The starting design is a 66-residue minibinder with three helices, set against the strands and loops of a VOC domain-containing protein from Pseudomonadota.

Target sequence: MTLKIGSELTCSMGVTDMTASIAWYERVMGCALLYRVDEIGWCELSTPMAGVNIGLSQLETVMQGGGATNVFEVADIEAAKAHLDAEGVRQDGDIQHVPGLVRLITFYDPDGNAFMFSQSEMSS

Starting design: SELAARRADFAKWLRSEEGRELRFQAYSYARLVMKAARETGDPTALEKVAAFMDILVERMEAIQRQ

Helix 2 supplies most of the interface. Its Tyr27 and Arg31 lie against target Trp42, while Met34 meets target Tyr35. Binder Leu14, Ala26 and Met53, one from each helix, gather around target Ile40. All structures and binding effects here are model predictions, so experiments might show something different.

The first step is p.Arg15Tyr + p.Ala30Trp. Arg15, in helix 1, rests on target Gln58 and Leu59, and Ala30, in helix 2, just grazes target Tyr35, Ile40 and Trp42. Computed binding goes down sharply, and the binder can no longer be placed reliably. Either new ring might crowd the interface, but this pair cannot show which.

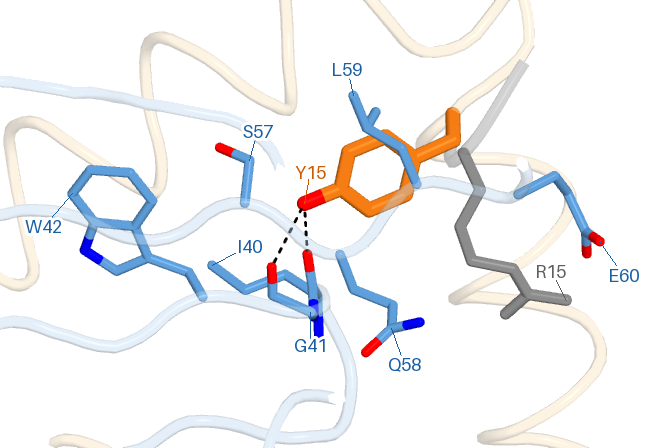
The p.Arg15Tyr swap, old side chain gray and new one orange, with target residues including Gln58, Leu59 and Glu60 in blue. The close-ups each come from a single predicted structure, whose polar contacts are dashed; the description keeps to bonds found in a majority of the models.

Next, p.Arg31Leu + p.Arg38Pro replaces two arginines of helix 2. Besides touching target Trp42, Arg31 hydrogen-bonds to target Thr10 and forms a salt bridge with target Glu44; Arg38 brushes target Leu34 and Tyr35. The pair underperforms badly in silico, with no dependable bound arrangement. Leucine cannot make those polar contacts and proline tends to break helices, so either could be responsible.

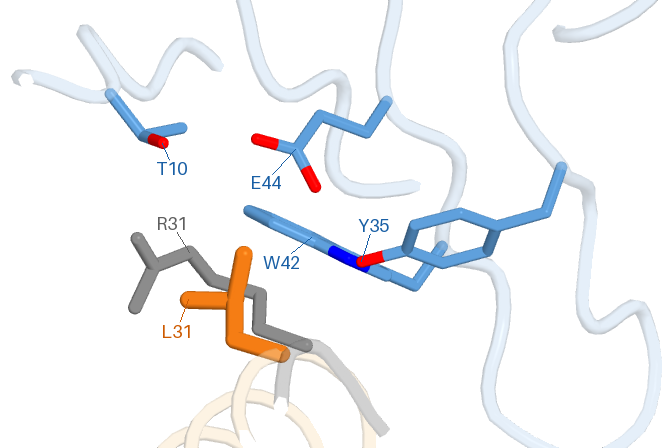
The p.Arg31Leu swap beside target Thr10, Trp42 and Glu44.

In helix 3, p.Met53Tyr changes a residue lying against target Glu39 and Ile40. The predicted effect is neutral, so the start remains the running best. Tyrosine keeps only the target Glu39 contact, and binder Arg23 leaves target Leu59, apparently at little cost.

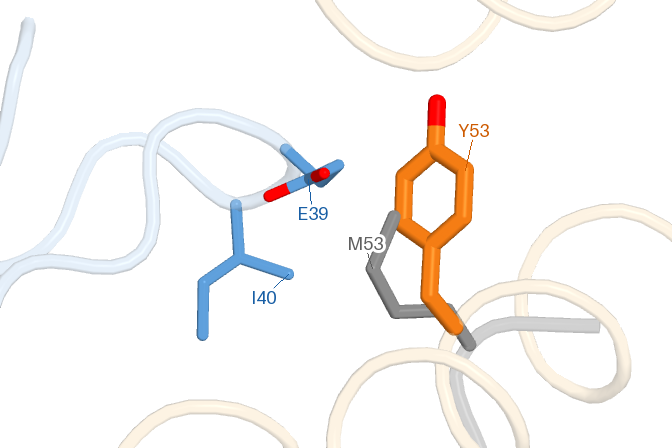
The p.Met53Tyr swap with target Glu39 and Ile40.

With p.Ala30Met, the alanine that scarcely reaches the target becomes a long, flexible side chain. Computed binding holds steady, and the swap is dropped. Methionine nestles against target Tyr35, Val37, Ile40 and Trp42, but binder Glu39 now sits near target Glu8. Repulsion between those acids may offset the added packing.

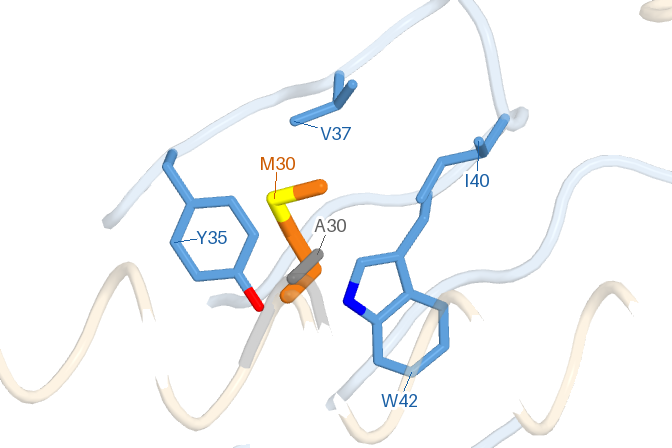
The p.Ala30Met swap among target Tyr35, Val37, Ile40 and Trp42.

The swap p.Tyr27Gln removes a ring that leans on target Trp42 and Ser57 and hydrogen-bonds to the serine. This variant outperforms the start in silico and becomes the running best. Glutamine preserves the hydrogen bond and the tryptophan contact, while binder Arg15 gains a backbone-to-backbone hydrogen bond with target Glu60. A slimmer polar side chain may let the binder settle more comfortably.

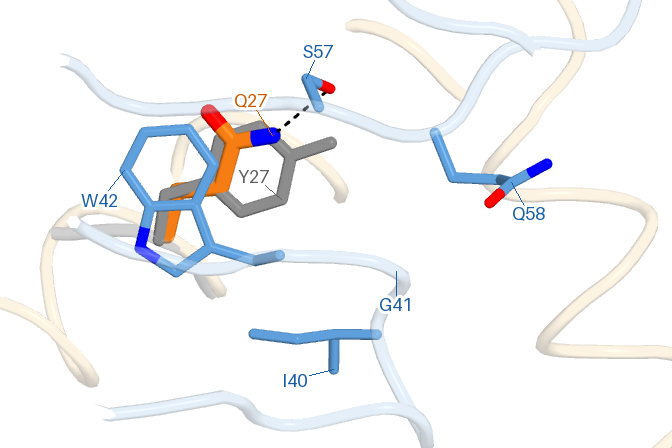
The p.Tyr27Gln swap near target Trp42 and Ser57.

Further along helix 2 comes p.Met34Tyr + p.Lys35Asn. In the running best, Met34 contacts target Tyr35 and Lys35 contacts target Glu8. The predicted effect is strongly negative. Tyr34 adds target Val37, but Asn35 loses the glutamate and only skims target Glu44, and binder Asp54 approaches the like-charged target Glu39. Removing a positive charge beside acidic residues could hurt, as could burying tyrosine's hydroxyl.

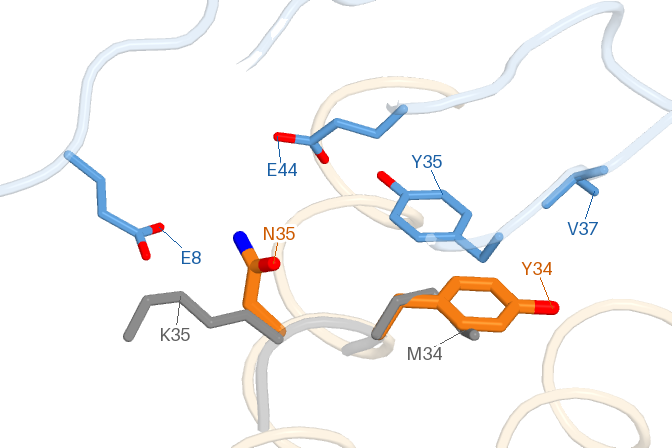
The swaps p.Met34Tyr + p.Lys35Asn with target Glu8, Tyr35, Val37 and Glu44.

Now p.Ala30Trp is tried alone, where alanine sits at the edge of contact with target Tyr35, Ile40 and Trp42. Computed binding drops steeply, and no trustworthy complex emerges. The space seems to admit flexible methionine but not a rigid double ring. This swap could also account for the first step's result, leaving the effect of tyrosine at binder position 15 unknown.

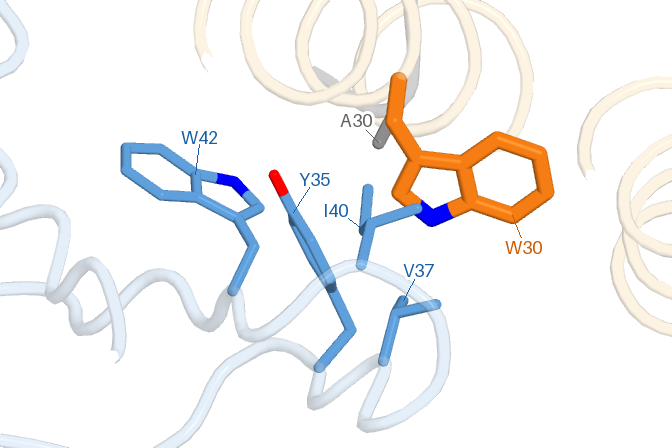
The p.Ala30Trp swap among target Tyr35, Val37, Ile40 and Trp42.

The pair p.Gln27Phe + p.Arg31His alters two neighbours of target Trp42. Gln27 hydrogen-bonds to target Ser57, while Arg31 bonds to target Thr10 and touches target Glu44. In silico, it underperforms the running best. Phe27 contacts target Ile40, Trp42 and Ser57 without a hydrogen bond. His31 bonds to target Tyr35 and Glu44 but gives up target Thr10 and Trp42. The new contacts apparently do not repay those lost.

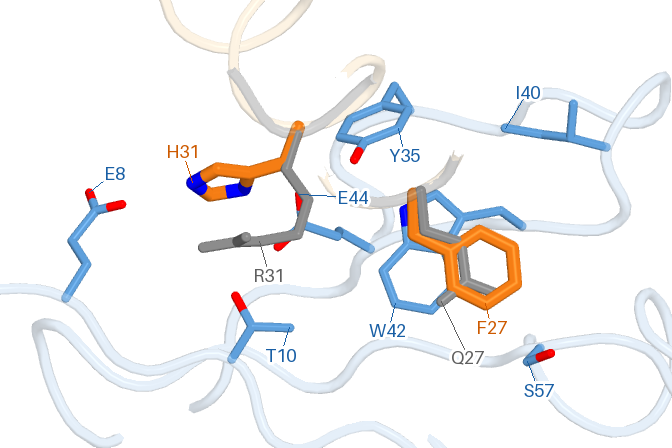
The swaps p.Gln27Phe + p.Arg31His with target Thr10, Trp42, Glu44 and Ser57.

Back in helix 3, p.Met53Thr shortens the side chain touching target Glu39 and Ile40. Computed binding goes up, and Thr53 joins Gln27 in the running best. Threonine retains only the target Ile40 contact. A compact residue may fit better beside this loop, though the contacts alone do not explain the gain.

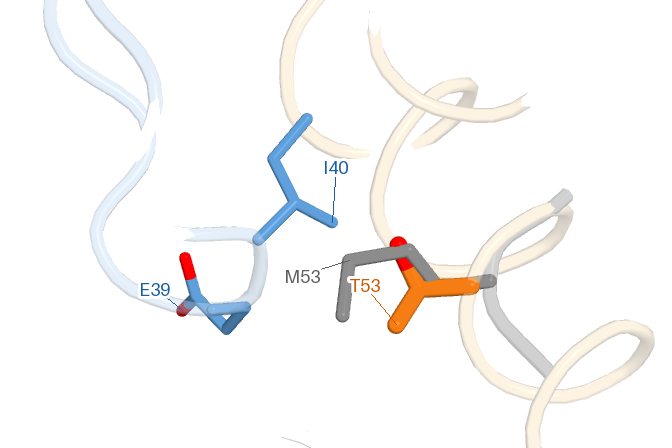
The p.Met53Thr swap beside target Glu39 and Ile40.

The following step is p.Arg15Met + p.Gln27Asn. Arg15 lies along target Gln58 and Leu59, its backbone bonded to target Glu60, and Gln27 spans target Trp42 and Ser57. The predicted effect is negative. Both replacements keep the same contacts, so the cause is unclear. Lost positive charge near target Glu60 and asparagine's shorter reach are both possibilities.

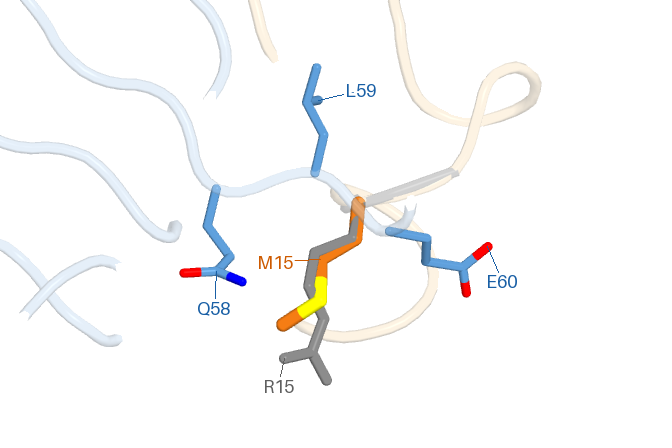
The p.Arg15Met swap with target Gln58, Leu59 and Glu60.

In p.Thr53Ile + p.Ile55Thr, both sites belong to helix 3: Thr53 touches target Ile40, and Ile55 has no lasting contact with the target. Computed binding is essentially unchanged, and the running best stands. Ile53 reaches target Glu39 as well as Ile40, while Thr55 stays off the interface. Isoleucine branches near the backbone as threonine does, which may make it an acceptable substitute.

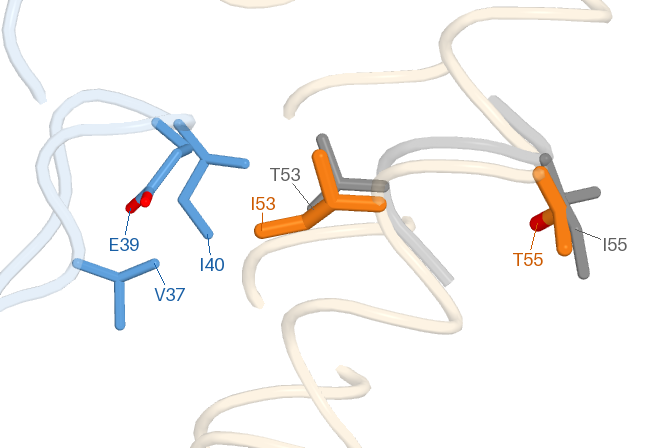
The swaps p.Thr53Ile + p.Ile55Thr with target Val37, Glu39 and Ile40.

Then comes p.Ser16Leu + p.Met34Phe. Ser16, in the loop after helix 1, hardly reaches target Glu60, and Met34 rests on target Tyr35. The pair outperforms the running best in silico, and both swaps are carried forward. Leu16 and its neighbour Arg15 now press against target Glu60, while Phe34 covers target Tyr35 and Val37. Added nonpolar packing probably helps, but neither swap can be credited separately.

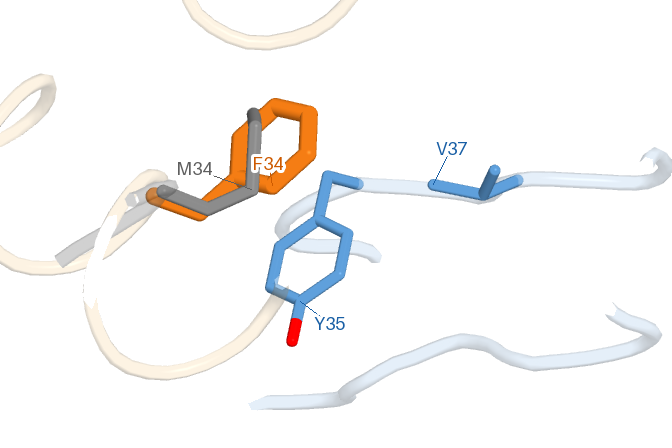
The p.Met34Phe swap beside target Tyr35 and Val37.

The single swap p.Arg38His changes a helix 2 arginine that by now lies against target Leu34. Computed binding goes far down. His38 makes no stable contact with the target, and binder Lys35 trades its packing against target Glu8 for a salt bridge. Histidine is probably too short to reach the leucine.

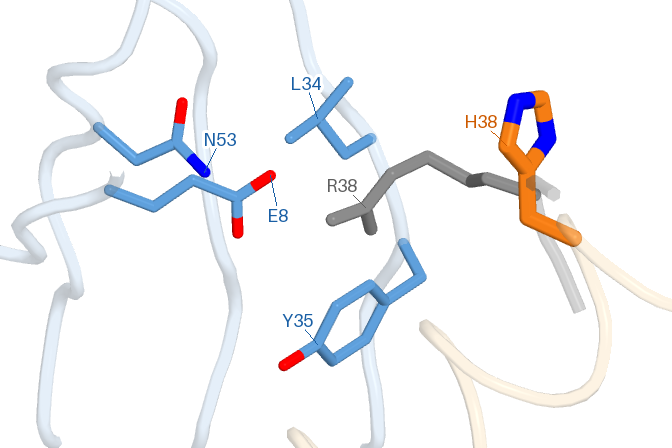
The p.Arg38His swap with target Glu8, Leu34 and Tyr35.

With p.Leu14Asp + p.Arg31His, helix 1 loses a leucine touching target Ile40, and helix 2 loses the arginine engaging target Thr10 and Trp42. The variant underperforms by a wide margin in silico. The binder shifts: Asp14 holds no contact, and Arg15 loses its packing on target Gln58 and Leu59 along with its backbone bond. His31 again turns to target Tyr35 and Glu44. A charge beside hydrophobic target Ile40 is plausibly costly, though histidine may share the blame.

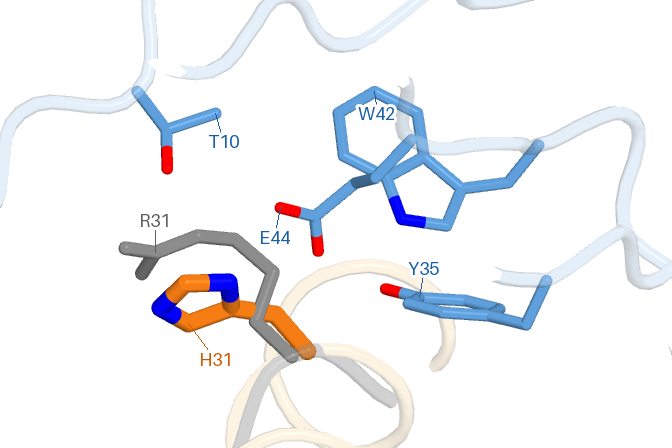
The p.Arg31His swap among target Thr10, Tyr35, Trp42 and Glu44.

The swap p.Arg38Tyr puts a six-membered ring in place of the arginine resting on target Leu34. Its predicted effect is large and negative. Tyrosine also fails to stay in touch with the target, and binder Lys35 loses its packing against target Glu8. Bulk alone seems insufficient, and arginine's flexible reach or its charge may be what counts.

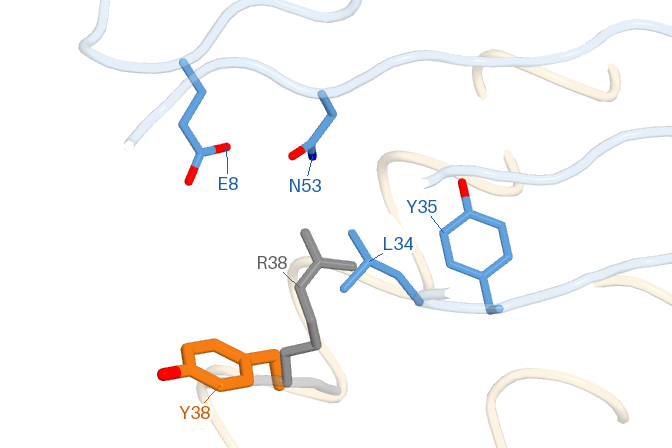
The p.Arg38Tyr swap with target Glu8, Leu34 and Tyr35.

In p.Gln27His + p.Lys35Arg, the outgoing glutamine engages target Trp42 and Ser57, and the lysine touches target Glu8. Computed binding stays about level, so neither swap is kept. His27 contacts target Ile40, Trp42 and Ser57, moving its hydrogen bond to the isoleucine's backbone, and Arg35 adds a salt bridge with target Glu8. Preserving polarity at one site and charge at the other may explain the tolerance.

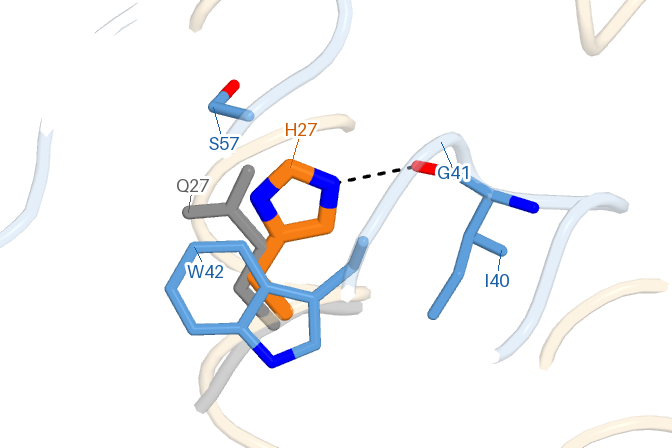
The p.Gln27His swap near target Ile40, Trp42 and Ser57.

The best design overall carries p.Ser16Leu + p.Tyr27Gln + p.Met34Phe + p.Met53Thr. It far outperforms the start in silico, and its interface is predicted with confidence.

Final design: SELAARRADFAKWLRLEEGRELRFQAQSYARLVFKAARETGDPTALEKVAAFTDILVERMEAIQRQ

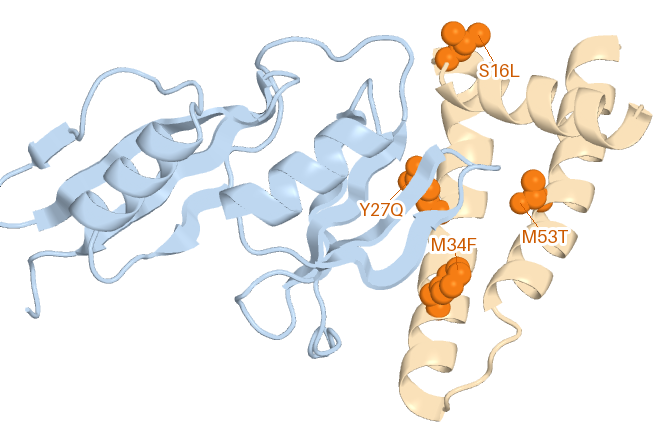
The whole final complex, with the target pale blue, the binder pale orange and the side chains that differ from the start as orange spheres.

Against this target, the predictions favor a helix 2 that combines polar reach with nonpolar packing. That means a modestly sized hydrogen-bonding residue such as glutamine at binder position 27, facing target Trp42 and Ser57, and arginines at 31 and 38, reaching target Thr10 and Leu34 respectively. They also favor phenylalanine at 34, over target Tyr35 and Val37, and a positive residue at 35, near target Glu8.

Around that helix, the preferred binder has leucine at 14 and a compact, branched residue at 53 flanking target Ile40, with Arg15 and Leu16 beside target Glu60. The preferences at binder positions 14, 15, 16, 31, 34 and 35 rest on paired swaps and are less certain. The predictions argue most clearly against tryptophan at 30 and histidine or tyrosine at 38, and more tentatively against an acid at 14 or the loss of positive charge at 31 or 35.